User: The target is an Fe/B12 periplasmic-binding domain-containing protein from the Terrabacteria group.

Target sequence: MTDDIESMYVGIEYLGVGLDSFNPLSQQKRLKFKDLAGLSFIVVQDIGPWRQVVEDNIPDASFLYQENLSAMSKISEYSNFPFFFSNLSQEAPTTINRFGKGNRNALQIDDPQNKMVFYGTYLKRERPVVQPILKEIVKDWPK

Starting binder: MFRFTLSDETVEEPGLEDGETVTLGFRDVLPEPSENEVVIKISPDPNATDPDDAYEVIIVRLKRR

Reply: Every structure here, and every gain, loss or tie, is computed rather than measured.

User: What do p.Met1Lys and p.Ala48Asn do to the binder?

Reply: Predicted binding is about unchanged, so the starting design remains the incumbent, the basis for further changes. Neither residue at position 1 holds a steady contact, and Asn48 loses alanine's packing on target Thr121.

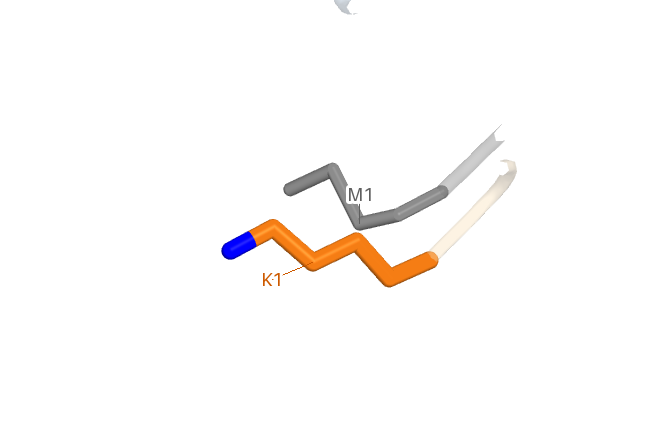
Change p.Met1Lys, old side chain gray and new orange, with no target residue (otherwise blue) near enough to draw. Only one of the repeated predictions is pictured each time, with dashes for its possible hydrogen bonds; some don't hold up in repeat predictions, and the text doesn't count them.

User: And p.Val38His with p.Ile42Trp?

Reply: This variant is expected to be a weaker binder. In the incumbent's second strand, Val38 meets target Glu126 and Val129, and Ile42 meets target Phe118. The variant cannot be placed reliably, so crowding is only a guess.

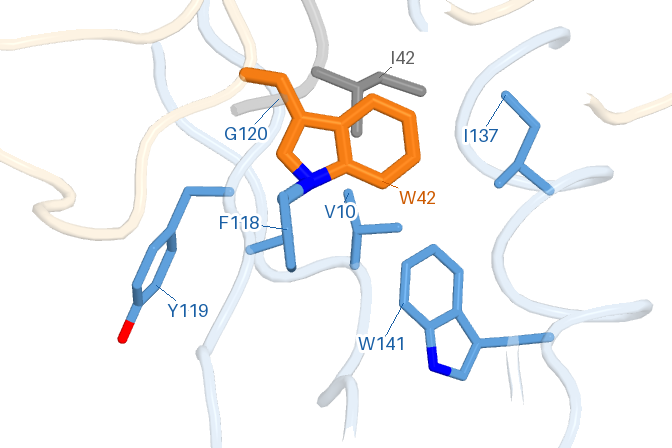
Change p.Ile42Trp beside target Phe118, Ile137 and Trp141.

User: What about p.Arg3Asn, p.Leu6Val, p.Pro44Trp and p.Ala48Leu?

Reply: Binding is predicted to stay level. Trp44 keeps proline's packing on target Pro49, Met116 and Phe118, but the binder shifts, and its positions 42, 48 and 55 lose contacts.

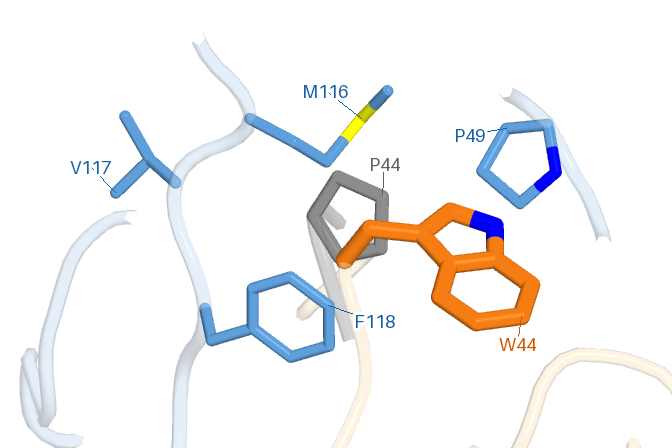
Change p.Pro44Trp beside target Pro49, Met116 and Phe118.

User: How do p.Phe2Arg and p.Phe26Leu fare?

Reply: They make little predicted difference. Phe2 only grazes target Ile137, whereas Arg2 packs against target Leu88 and hydrogen-bonds to its backbone. Lost contacts at binder Pro46 and Tyr55 may offset that.

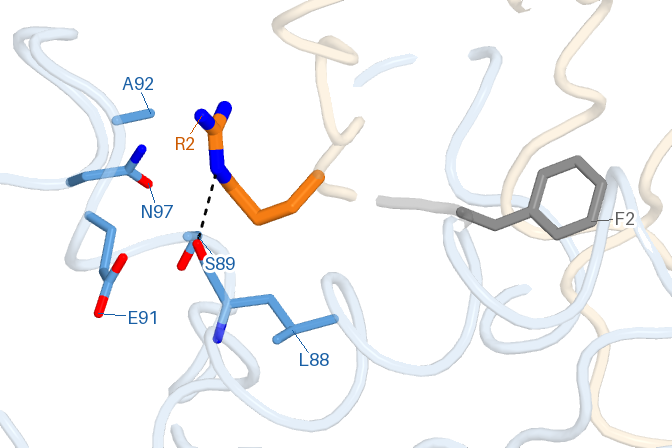
Change p.Phe2Arg beside target Leu88, Ser89 and Glu91.

User: What of p.Phe26Trp, p.Val38Ala, p.Lys41Arg and p.Pro46Leu?

Reply: The prediction is a tie. Arg41 preserves the backbone pairing with target Thr121, which needs no particular side chain. Leu46 still rests on target Tyr119 but loses the hydrogen bond to Thr121.

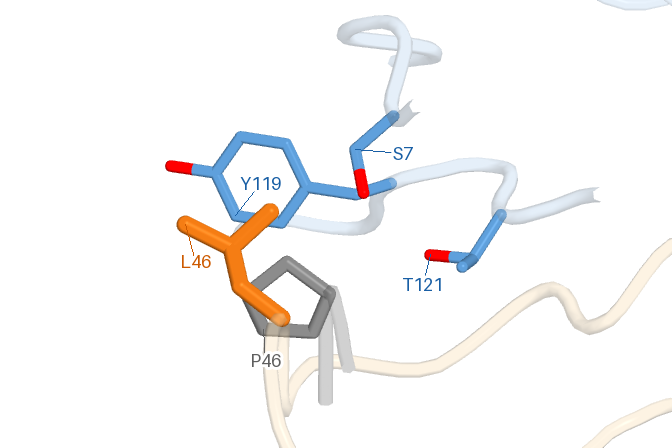
Change p.Pro46Leu beside target Ser7, Tyr119 and Thr121.

User: And p.Phe2Ile with p.Leu6Ile?

Reply: Expected binding is similar. Ile2 reaches target Asp140, position 6 stays unengaged, and binder Pro46 loses its hydrogen bond to target Thr121.

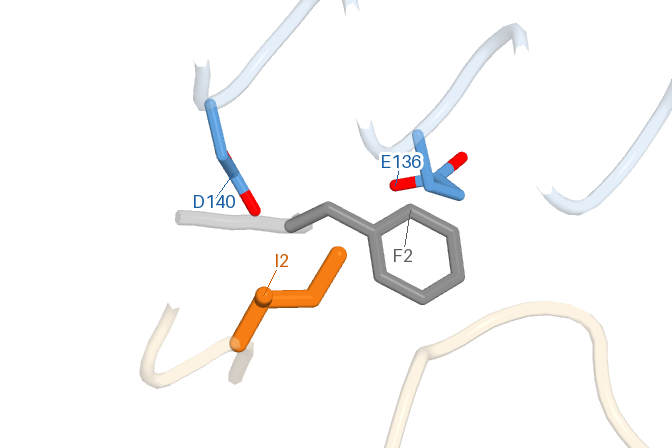
Change p.Phe2Ile beside target Glu136 and Asp140.

User: What about p.Phe4Met, p.Lys41Tyr, p.Pro44Tyr and p.Pro46Thr?

Reply: Together they are predicted to diminish binding. They replace Phe4, which lies against target Ile137 and Trp141, and both contacting prolines. Losing those rigid rings may loosen the binder's loop, but no trustworthy pose supports an explanation.

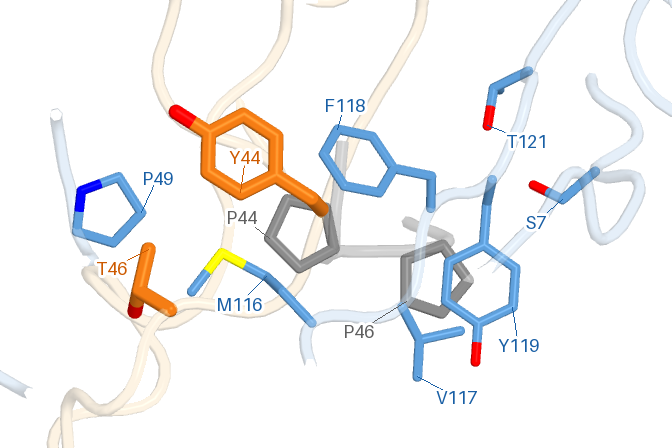
Changes p.Pro44Tyr and p.Pro46Thr beside target Pro49, Phe118 and Tyr119.

User: And p.Lys41Tyr with p.Pro44Leu?

Reply: Predicted binding holds steady. Tyr41 keeps the backbone pairing, and Leu44 covers proline's hydrophobic patch. Binder Arg3 gains a salt bridge to target Asp46, while Phe4 trades target Ile137 for Val44.

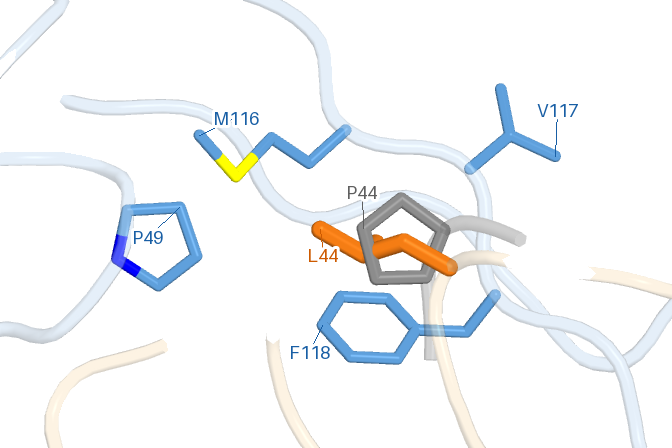
Change p.Pro44Leu beside target Pro49, Met116 and Phe118.

User: How do p.Lys41Leu and p.Ala48Met fare?

Reply: They are predicted to boost binding, making this variant the incumbent. Leu41 retains the pairing with target Thr121, and Met48 replaces alanine's packing there with a backbone hydrogen bond, while Pro46 loses its own. The binder shifts, bringing Thr49 against target Ile5, and its Phe2 now sits among hydrophobic target residues. That repositioning may explain the gain, though neither change is isolated.

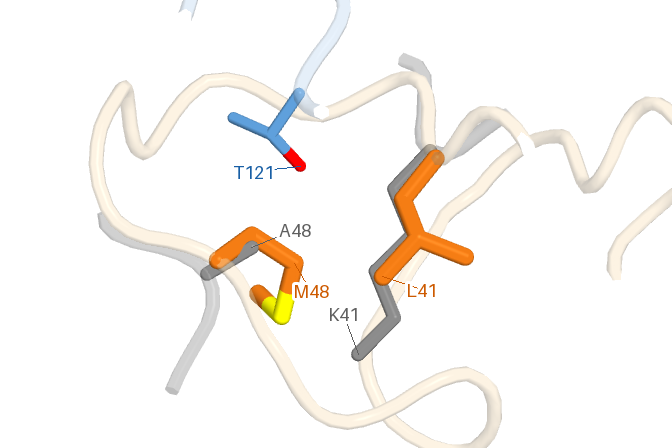
Changes p.Lys41Leu and p.Ala48Met beside target Thr121.

User: What of p.Phe2Lys with p.Leu41Asp?

Reply: This is expected to be a far weaker binder. The incumbent's Phe2 nestles among target Leu15, Ile47, Trp50, Phe84, Phe85 and Ser86, with a backbone hydrogen bond to Glu13. Lys2 lies by target Asp46 and Gly48 instead, plausibly because that greasy pocket disfavors charge. Asp41 keeps the backbone pairing but could also contribute.

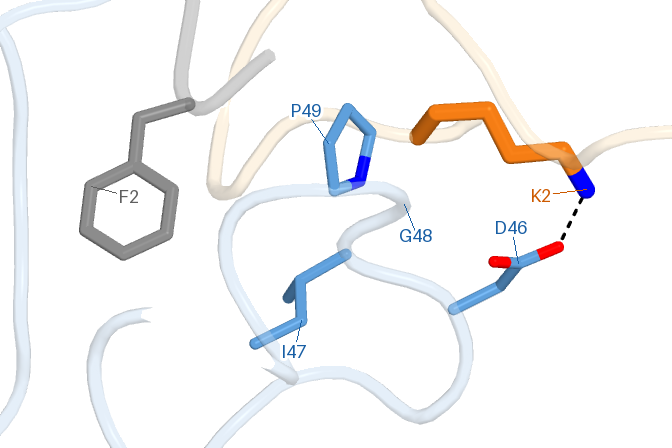
Change p.Phe2Lys beside target Asp46, Ile47 and Gly48.

User: And p.Phe2Tyr, p.Leu6Phe, p.Arg27Tyr and p.Val60Phe?

Reply: They are predicted to diminish binding sharply. Tyr2 leaves the pocket for target Leu88, perhaps because its hydroxyl is hard to bury. Arg27's salt bridge to target Asp46 and Met48's hydrogen bond also disappear, so the cause is uncertain.

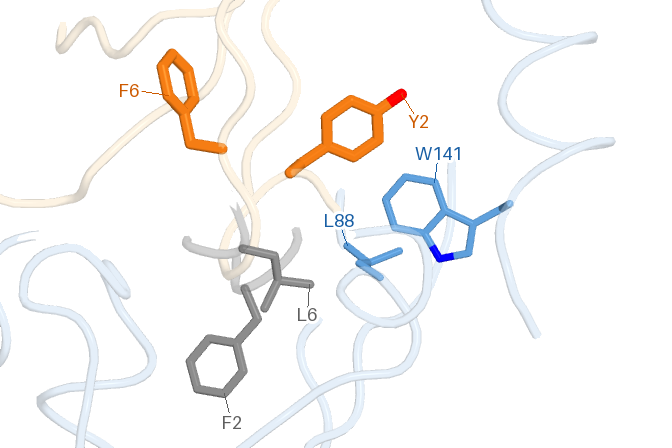
Changes p.Phe2Tyr and p.Leu6Phe with target Leu88 and Trp141.

User: What about p.Leu6Tyr with p.Arg27Ala?

Reply: The variant is expected to match the incumbent, which stays. Tyr6 loses a glancing contact with target Leu69, and Ala27 gives up the salt bridge to target Asp46, suggesting that this charge pair is dispensable.

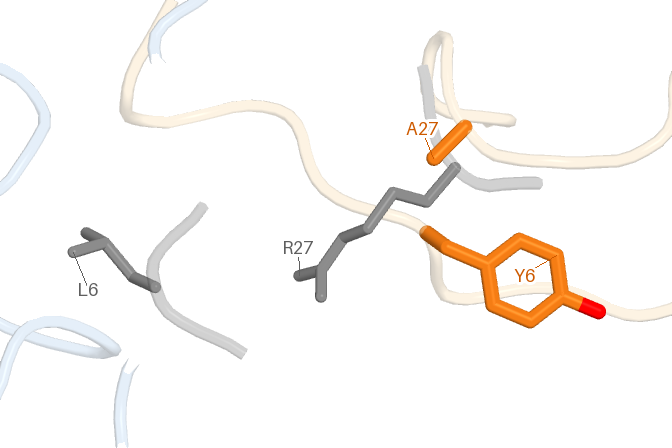
Changes p.Leu6Tyr and p.Arg27Ala, with no target residue near enough to draw.

User: What of p.Glu9Asp, p.Phe26Met, p.Pro33Ile and p.Met48Leu?

Reply: This variant is expected to be a stronger binder and becomes the incumbent. Flexible Met26 lies against target Gly48, where Phe26 meets Asp46, and binder Leu6 settles onto target Leu69. Leu48 keeps the backbone hydrogen bond to target Thr121, while positions 9 and 33 make no lasting contact. No single change can take the credit.

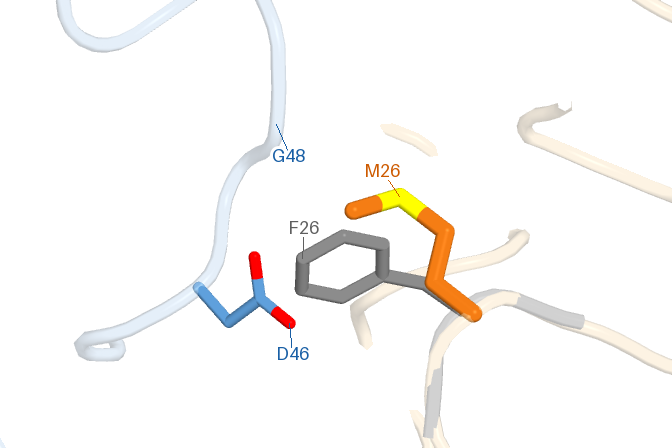
Change p.Phe26Met beside target Asp46 and Gly48.

User: And p.Tyr55Asp with p.Val60Ile?

Reply: The pair is predicted to boost binding and is carried forward. Asp55 keeps tyrosine's contact with target Pro49 and exchanges Gly48 for Phe118. Ile60, a carbon larger than valine, reaches Val129 as well as Ile133 on a target helix. Fuller hydrophobic coverage may help, as may binder Phe4 replacing Leu6 against target Leu69.

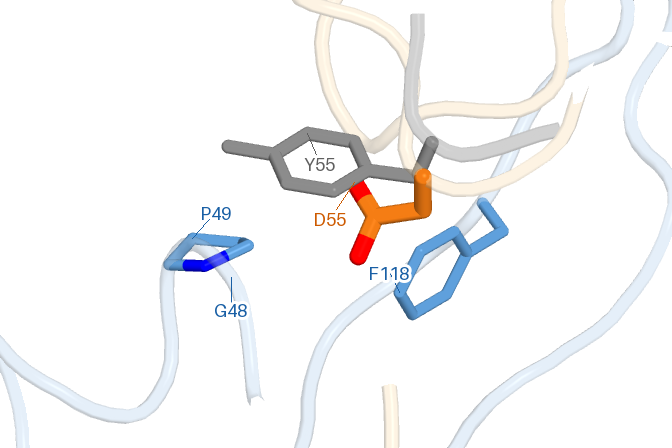
Change p.Tyr55Asp beside target Gly48, Pro49 and Phe118.

User: How do p.Glu37Asn and p.Thr49Ser fare?

Reply: A weaker binder is expected. Ser49 lacks threonine's methyl group and only brushes target Ile5, suggesting lost nonpolar packing. Asn37 gains just a faint contact with target Glu126.

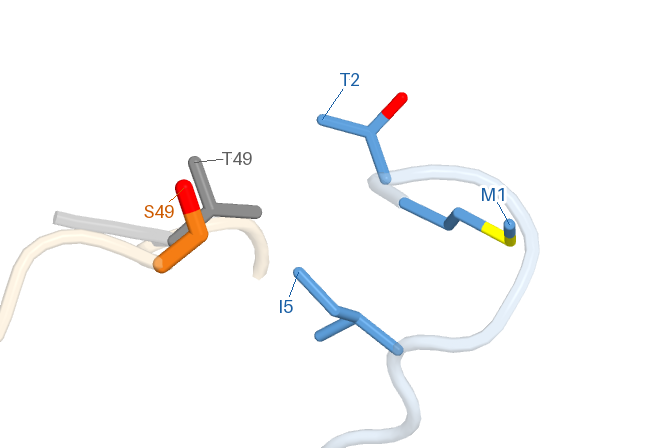
Change p.Thr49Ser beside target Met1, Thr2 and Ile5.

User: What about p.Asp8Pro with p.Pro44Thr?

Reply: They are predicted to diminish binding. Pro8 loses aspartate's contact with target Leu69 and may distort the binder's helix. Thr44 keeps target Phe118 but releases Pro49 and Met116. As the binder shifts, its Phe2 also loses target Glu13 and Leu15.

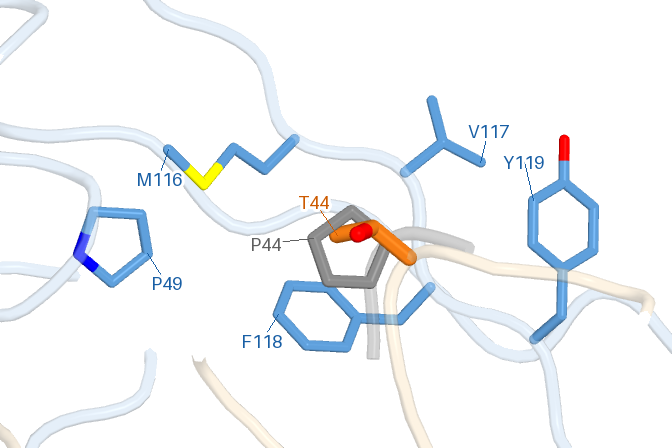
Change p.Pro44Thr beside target Pro49, Met116 and Phe118.

User: And p.Ile42Leu with p.Asp55Phe?

Reply: This variant is expected to be a much weaker binder. Leu42 loses isoleucine's packing on target Phe118 and merely skims Tyr119, Gly120 and Leu134, while Phe55 keeps aspartate's partners. Beta-branched isoleucine may suit the strand better, although the bulkier Phe55 could share the blame.

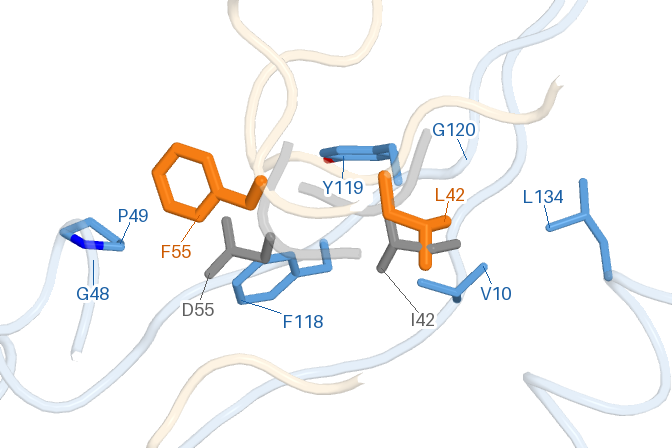
Changes p.Asp55Phe and p.Ile42Leu beside target Pro49, Phe118 and Leu134.

User: Which design is best overall, and what does this target want?

Reply: The incumbent carrying p.Glu9Asp, p.Phe26Met, p.Pro33Ile, p.Lys41Leu, p.Ala48Leu, p.Tyr55Asp and p.Val60Ile is expected to be a far stronger binder than the start, with a confidently modelled interface.

Its sequence: MFRFTLSDDTVEEPGLEDGETVTLGMRDVLPEISENEVVILISPDPNLTDPDDADEVIIIRLKRR

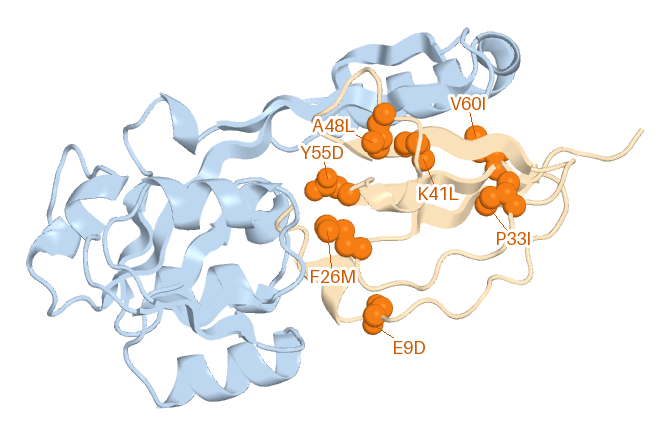
The final complex, target pale blue and binder pale orange, with side chains that differ from the start as orange spheres.

The predictions favor a binder strand whose positions 41 and 43 pair, backbone to backbone, with target Thr121 and Tyr119. Branched hydrophobic side chains support it: Ile42 on target Phe118, and Ile40 and Ile60 on the target helix around Ile133. In the following loop, they favor Pro44 on target Pro49, Met116 and Phe118, though leucine and tryptophan appear tolerated in the starting design. Leucine or methionine at 48 and threonine at 49 complete that loop, and Leu41, Met26 and Asp55 accompany predicted gains.

They also favor binder Phe2 in the pocket around target Trp50 and Phe84. Once it sits there, they argue against a charge or hydroxyl at that position. Variants with leucine or tryptophan at 42, threonine or tyrosine at 44, or serine at 49 are likewise disfavored, although each of these cautions rests on changes made together.